Design review of a minibinder for a BetI-type repressor domain

This site asks a binder to cover aromatic and aliphatic side chains spread over several helices while accommodating the acids, arginines and hydroxyl groups among them. It belongs to a BetI-type transcriptional repressor C-terminal domain-containing protein from Mycobacteroides chelonae. Every structure and outcome here was computed by modelling the interface, and none was measured.

Target sequence: MNGNYWVSLVDQDRDSVLLFFEFCLNAARGTIARTEVAQELDMTRKSIATLLLRAGARLNQPLHAPPDELASVILALCSGYDLQQLVEPQSISPDVFISTLARFVERI

Starting 93-residue binder: DAEEEIKELKKDFRAYKKSKGSKGSFTPISIKLVKVIVNYYDDPDDLLDFLDFLFSQFPPQYKPNKKDGDDSYFDAFLFFFLRILYLILIILN

Predicted structure:
């Protein structure tokens, strides 16, 4: 499966992406359980960090920064991309986003 | 054994989906998914095939809900979580 499939999933499941941001905003406002939403975001960061560590181990090269911090940046980039696409579809070229993210990941 | 843990994860995922999230939180499923991805898949193509299976189980019927108490937000976190992992796996390969 390639990055074009990932882009297609965003287009096909706009309502799910909207719901994700709606819950994040509601948690930030305190209208729903903030701790539970924070736990899910933390698990997402830990999963990304684990994948980065596994990649570093495969290449016998340690990461250049703490994996949790790298994962936080990656999560922020993906979240920001999704938010912009919700408001302004095709505001960022999907190919540019994916290639830029790939170059960022390769430097770690 | 990875095969047994995958069977357990698929069982838990089907139960969560069938209940529409009403019988618990997404957190136990996400923990098991992380364990399967990290500890037991050595072949990225197998991981991508498994993620394709999970995505095929995700209905495109999630809709914004103005009423509080709908459990659909956990499905949204699962979807968001799987998309990011999928992208990272593609990039790392």
């Amino acid at each position: 499966m390639n990055g074009n499939y990932w882009v297609s999933l965003v287009d096909q499941d706009r309502d799910s992406v909207l719901l994700f941001f709606e819950f994040c905003l509601n948690a930030a406002r305190g209208t729903i359980a903030r701790t539970e939403v924070a736990q899910e975001l933390d698990m997402t960061r830990k999963s990304i960090a684990t994948l980065l560590l596994r990649a570093g181990a495969r290449l016998n090269q340690p990461l250049h920064a703490p994996p949790d911090e790298l994962a936080s940046v990656i999560l922020a980039l993906c979240s920001g991309y999704d938010l912009q696409q919700l408001v302004e579809p095709q505001s960022i070229s999907p190919d540019v986003f994916i290639s830029t993210l790939a170059r960022f990941v390769e430097r770690i | 054994d990875a095969e047994e843990e995958i069977k357990e994860l698929k069982k838990d995922f089907r139960a969560y989906k069938k209940s529409k999230g009403s019988k618990g939180s997404f957190t136990p499923i996400s923990i098991k998914l992380v364990k399967v991805i990290v500890n037991y898949y050595d072949d990225p193509d197998d991981l991508l095939d498994f993620l394709d299976f999970l995505f095929s189980q995700f209905p495109p019927q999630y809709k914004p809900n103005k009423k509080d108490g709908d459990d659909s937000y956990f499905d949204a976190f699962l979807f968001f979580f799987l998309r990011i992992l999928y992208l990272i796996l593609i990039i790392l390969n």

The binder began with helix 4 along the site and helix 2 flanking it. Below, positions refer to the binder, and residues written like W6 belong to the target unless labelled otherwise. Each round was compared with the current lead, and its mutations were carried forward only if it ranked higher.

1. The first round changed V to L at position 38, Y to I at position 73 and I to F at position 91. The valine had touched T50 and R54, the tyrosine F23, and the isoleucine L101, A102 and V105. The variant ranked lower. It could not be placed reliably on the target, so crowding at position 91 is only one possible cause.

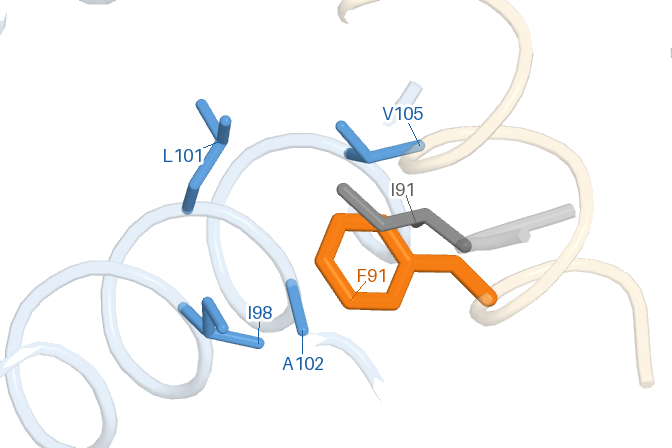
I to F at position 91 near target I98, L101, A102 and V105, with old side chains gray, new ones orange and target residues blue. The close-ups each come from a single predicted structure, whose polar contacts are dashed; the description keeps to bonds found in a majority of the models.

2. F to Y at position 80 came with R to L at position 83. The phenylalanine had rested on F20, L75 and S79, while the arginine met W6 and V10 and formed a salt bridge with D82. Predicted affinity was essentially unchanged. Leucine kept only W6, but tyrosine hydrogen-bonded to S79 and D82, perhaps compensating for the lost bridge.

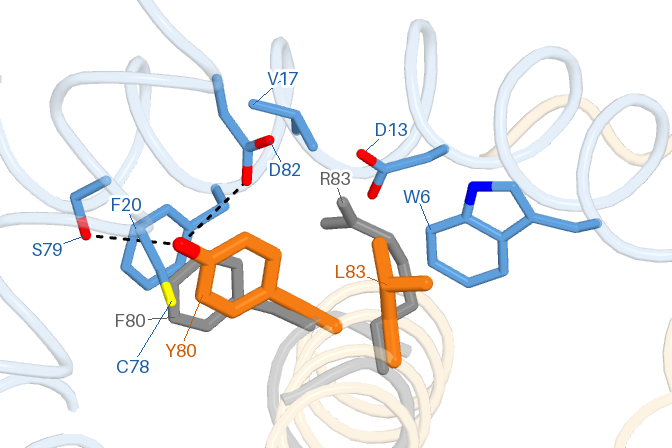
F to Y at position 80 and R to L at position 83, with target W6, F20, S79 and D82.

3. Helix 4 took Y to F at position 73, F to H at position 80 and L to F at position 85, whose original partners included F23, F20 and L51, respectively. The design came out level in the prediction. Both new phenylalanines reached more neighbours and histidine hydrogen-bonded to S79, but helix 2 lost hydrogen bonds to E40 and R54, possibly cancelling those gains.

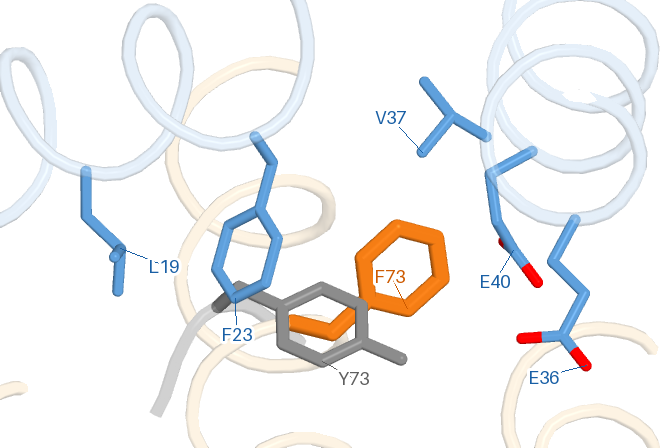
Y to F at position 73, with target F23, E36, V37 and E40.

4. R to L at position 83 was paired with L to A at position 92, replacing the partner of D82 and a leucine lying against L51 and A55. This pair came out behind in the prediction, with no dependable binding geometry. Either the shorter side chain or the absence of round 2's tyrosine to engage D82 could be responsible.

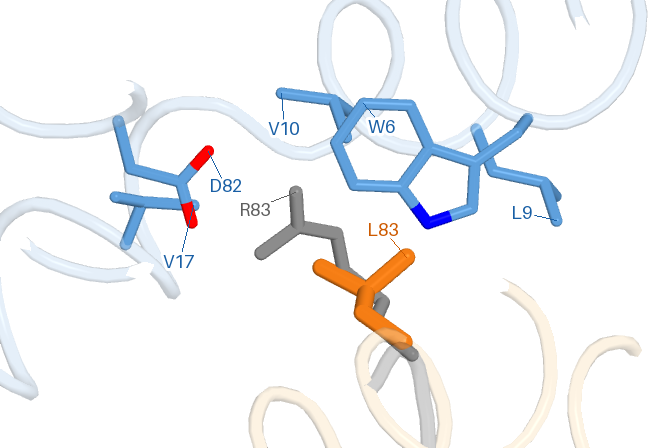
R to L at position 83, with target W6, V10 and D82.

5. Next came F to Y at position 74 and F to N at position 81. The first ring had grazed F23 and E36, and the second had covered T44 and S47. The design ranked higher and became the current lead. Tyrosine hydrogen-bonded to E36, and asparagine stayed against T44. Both plausibly suited these polar neighbours, though their effects were not separated.

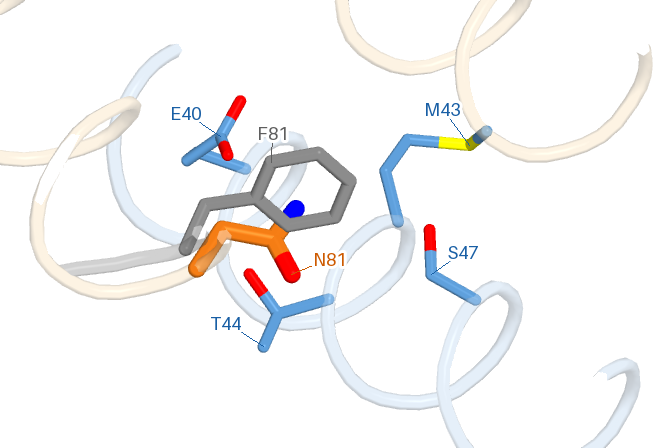
F to N at position 81, with target T44 and S47.

6. This round changed F to I at position 26, beside E40, and F to R at position 80, against F20, L75 and S79. The ranking hardly moved. Isoleucine retained E40, while arginine lost L75 but bonded to S79 and paired with D82, suggesting an even trade of packing for polar contacts.

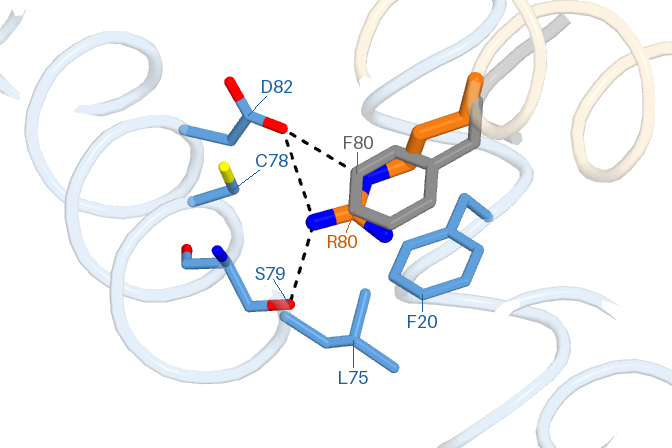
F to R at position 80, with target F20, L75, S79 and D82.

7. I to V at position 31 shortened a helix 2 residue resting on M43, and N to L at position 65 altered a loop residue with no consistent partner. Predicted affinity was lower. Valine only brushed M43, leucine met E22, and binder D42 lost its salt bridge to R54. A nonpolar contact with an acid probably did little to offset a looser helix 2.

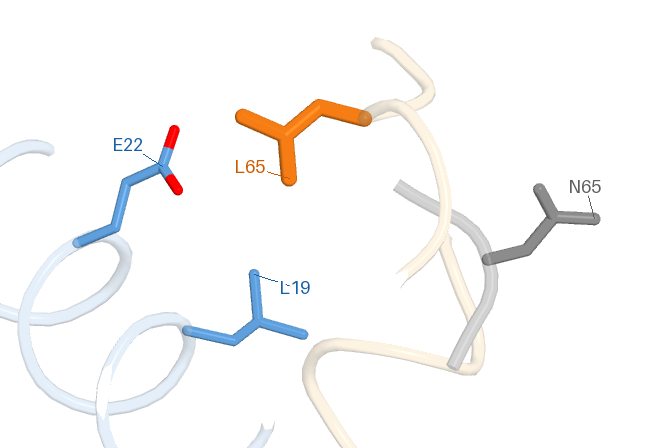
N to L at position 65 near target L19 and E22, with the old binder overlaid on the new pose.

8. F to K at position 77 accompanied L to F at position 87. The phenylalanine had sat among F20, F23, C24, V37, E40 and L41, and the leucine among W6, I98 and L101. The variant ranked far lower, and its placement was uncertain. Burying a charge or overfilling the space by W6 could explain this.

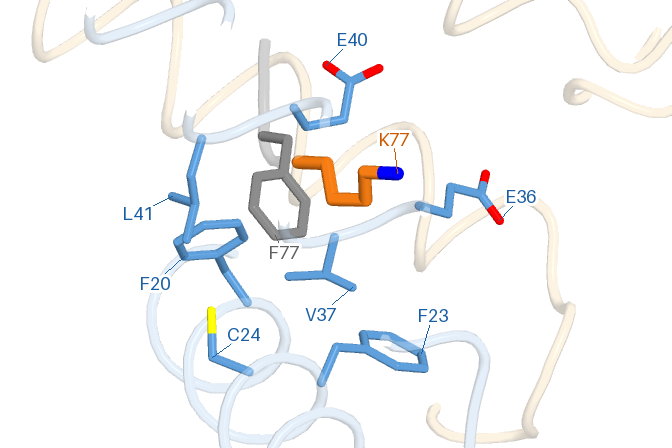
F to K at position 77, with target F20, F23, V37, E40 and L41.

9. F to Y at position 58, which lacked a regular target contact, joined F to Y at position 77, in the cluster just described. The pair came out behind in the prediction. Position 58 remained unengaged. Binder Y77 hydrogen-bonded to T44 and the E40 backbone but left F23, C24, V37 and L41, so its hydroxyl may have forced an awkward ring placement.

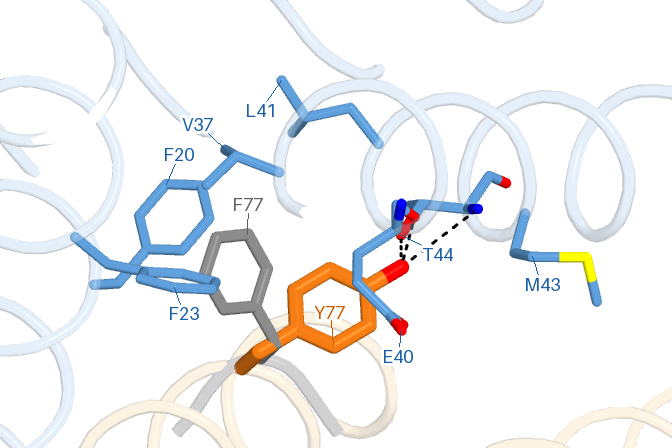
F to Y at position 77, with target F20, E40 and T44.

10. The mutations were P to I at position 59, I to M at position 88 and I to V at position 91. Proline had no steady partner, position 88 touched I48, L51 and I74, and position 91 touched L101, A102 and V105. Predicted affinity was higher, and all three were kept. Isoleucine reached Q12, methionine held L51 and I74, and valine preserved its predecessor's contacts. The backbone of binder V38 switched from R54 to R58, suggesting that the binder had settled differently.

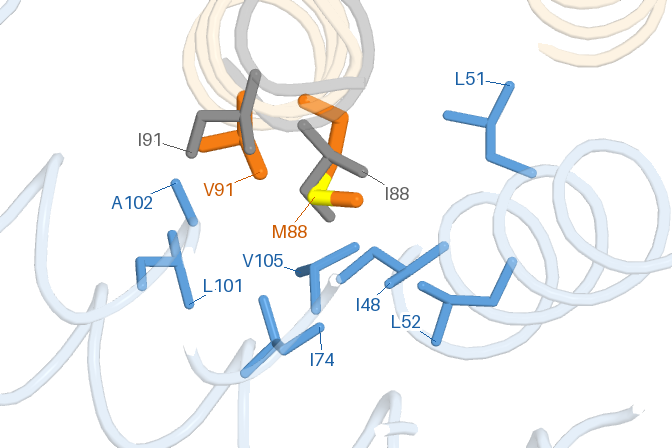
I to V at position 91 and I to M at position 88, with target L51, I74, L101 and V105.

11. This round combined V to Q at position 38, D to F at position 52 and Y to N at position 62. Valine had contacted L51, R54 and R58, aspartate had hydrogen-bonded to Y5, and tyrosine had skimmed D13 and S16. The result ranked lower. Glutamine left L51 for T50, phenylalanine lay against Y5, and asparagine found no partner. Losing valine's packing or aspartate's hydrogen bond may have mattered.

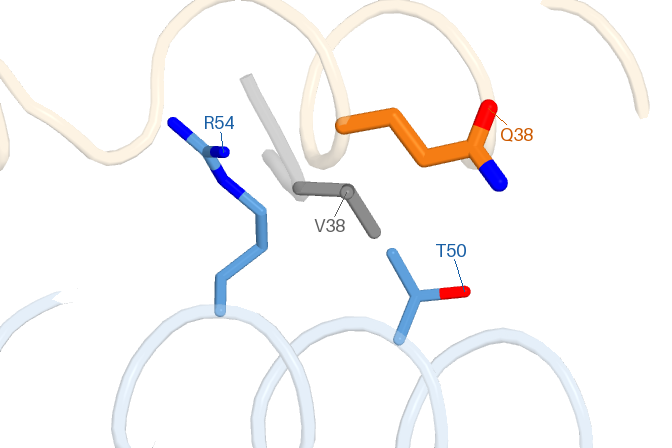
V to Q at position 38 near target T50 and R54, with the old binder overlaid on the new pose.

12. D to G at position 42 replaced the salt-bridge partner of R58, and Y to F at position 74 altered a ring then lying on E40. The prediction put this design behind. Neither new residue held a steady contact, consistent with these charged target residues preferring polar partners.

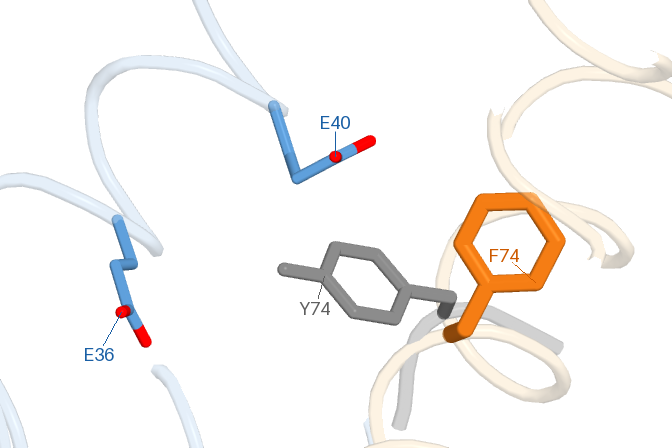
Y to F at position 74, with target E36 and E40.

13. L to I at position 47 and D to E at position 70 changed residues without stable contacts, while F to S at position 77 removed the ring from the cluster around F20. The design came out ahead in the prediction and became the current lead. Serine touched only E40, and the other two remained unengaged. The local contacts do not explain the gain, although binder Y41 newly met L51 and R54, hinting at a better fit elsewhere.

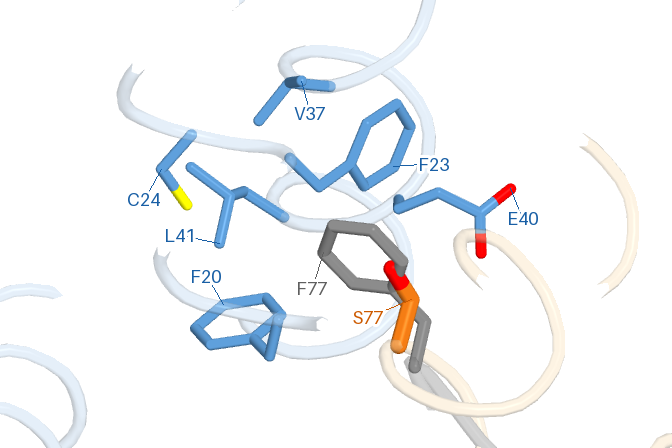
F to S at position 77, with target F20, F23, V37, E40 and L41.

14. S to V at position 72 and N to W at position 93 enlarged residues that had only grazed L19 and R58, respectively. Predicted affinity was lower. Valine made no lasting contact, tryptophan lay on R58, and binder Y41 lost L51. The bulky terminal ring may have disturbed that corner.

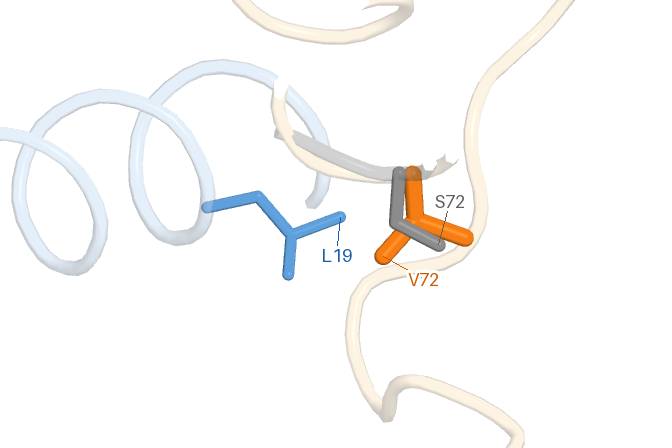
S to V at position 72, with target L19.

15. Y to F at position 41 came with G to P at position 69. The loop tyrosine had touched L51, R54, A55 and R58, hydrogen-bonding to the last three, while glycine had no regular partner. The variant ranked higher, and both mutations were carried forward. Phenylalanine kept the same neighbours without those bonds, so the hydroxyl appeared dispensable. Proline stayed off the target but may have stiffened the beginning of helix 4.

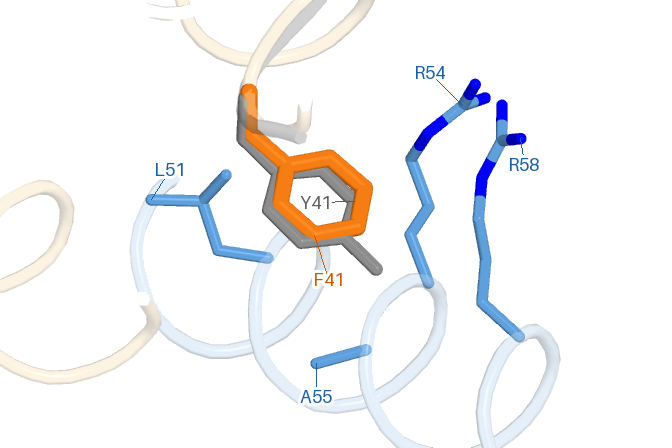
Y to F at position 41, with target L51, R54, A55 and R58.

16. D to N at position 42 and R to Q at position 83 neutralized the partners of R58 and D82, respectively. Predicted affinity was far lower. Asparagine made a backbone hydrogen bond to R58, and glutamine bonded to W6 and D82. Neutral hydrogen bonds apparently could not replace the salt bridges, though either loss might have dominated.

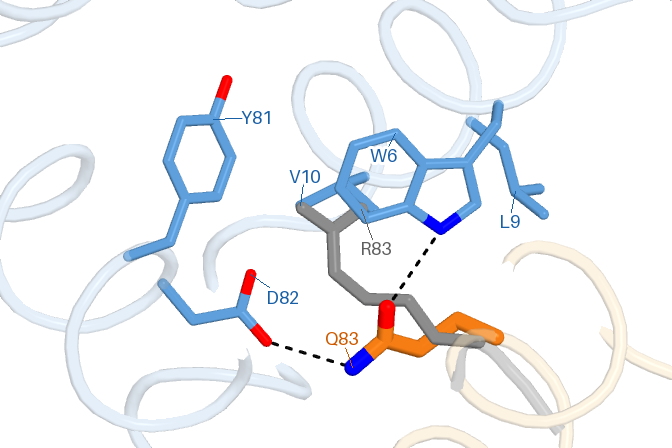
R to Q at position 83, with target W6, V10 and D82.

17. F to R at position 80 returned, now with N to H at position 93. The ring had still met F20, L75 and S79, and the asparagine had no steady contact. This design ranked lower. Arginine again exchanged L75 for bonds to S79 and D82, and histidine bonded to R58. Since round 6 tolerated that arginine, the histidine or the changed background may account for the difference.

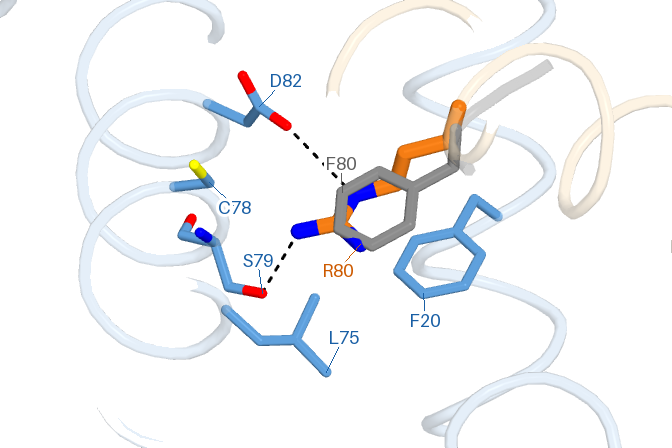
F to R at position 80, with target F20, L75, S79 and D82.

18. L to Q at position 85 and L to V at position 92 replaced leucines touching S47 and A55, respectively. The pair came out far behind in the prediction. Both contacts persisted and glutamine also reached L51, but binder I37, V38 and F41 all lost L51. The polar amide may have disrupted that hydrophobic cluster, and valine is also less suited to a helix.

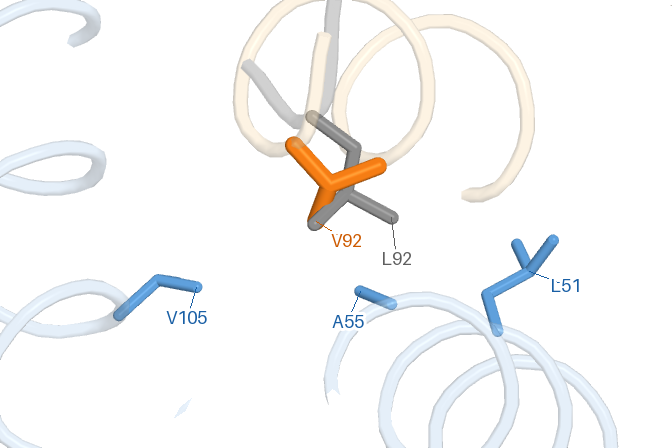
L to V at position 92, with target L51, A55 and V105.

19. V to A at position 34 trimmed a residue in light contact with S47, and S to G at position 77 removed a side chain now touching F20 and E40. The design ranked lower. Alanine lost steady contact, and glycine only skimmed F20 and E40. Reduced packing or a more flexible helix 4 could be the cause.

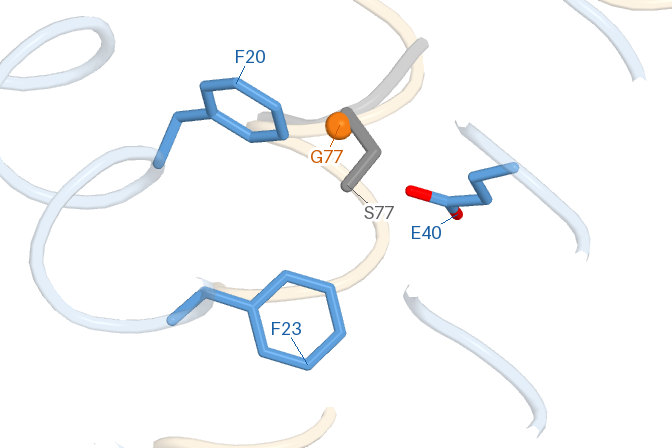
S to G at position 77, with target F20, F23 and E40.

The best design came from round 15 and combined the mutations of rounds 5, 10, 13 and 15. It ranked far higher than the start, with a confidently predicted interface.

Final sequence: DAEEEIKELKKDFRAYKKSKGSKGSFTPISIKLVKVIVNYFDDPDDILDFLDFLFSQFIPQYKPNKKDPEDSYYDASLFFNLRILYLMLIVLN

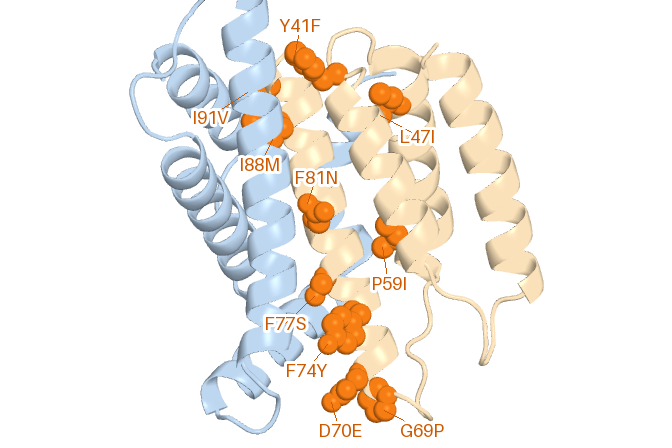
The final complex, with the target pale blue, the binder pale orange and side chains that differ from the start as orange spheres.

The predictions favored a hydrophobic face on helix 4: phenylalanine at position 80 against F20 and L75, and nonpolar chains at positions 84, 87, 88, 91 and 92 against I48, W6, I74, V105 and A55, respectively. Position 80 sometimes tolerated polar replacements that bonded to S79. Alongside, nonpolar residues at positions 37, 38 and 41 covered L51. Polar target residues were best met by complementary groups, with arginine at position 83 for D82, aspartate at position 42 for R58, tyrosine at position 74 for E36 and asparagine at position 81 for T44. Serine sufficed at position 77, despite the original ring's broader contacts.

The predictions disfavored designs that neutralized both salt bridges, shortened position 92, put glutamine at position 38 or 85, placed phenylalanine at position 87 or 91, or used lysine, tyrosine or glycine at position 77. Because every round combined mutations, each single-position preference remains an inference.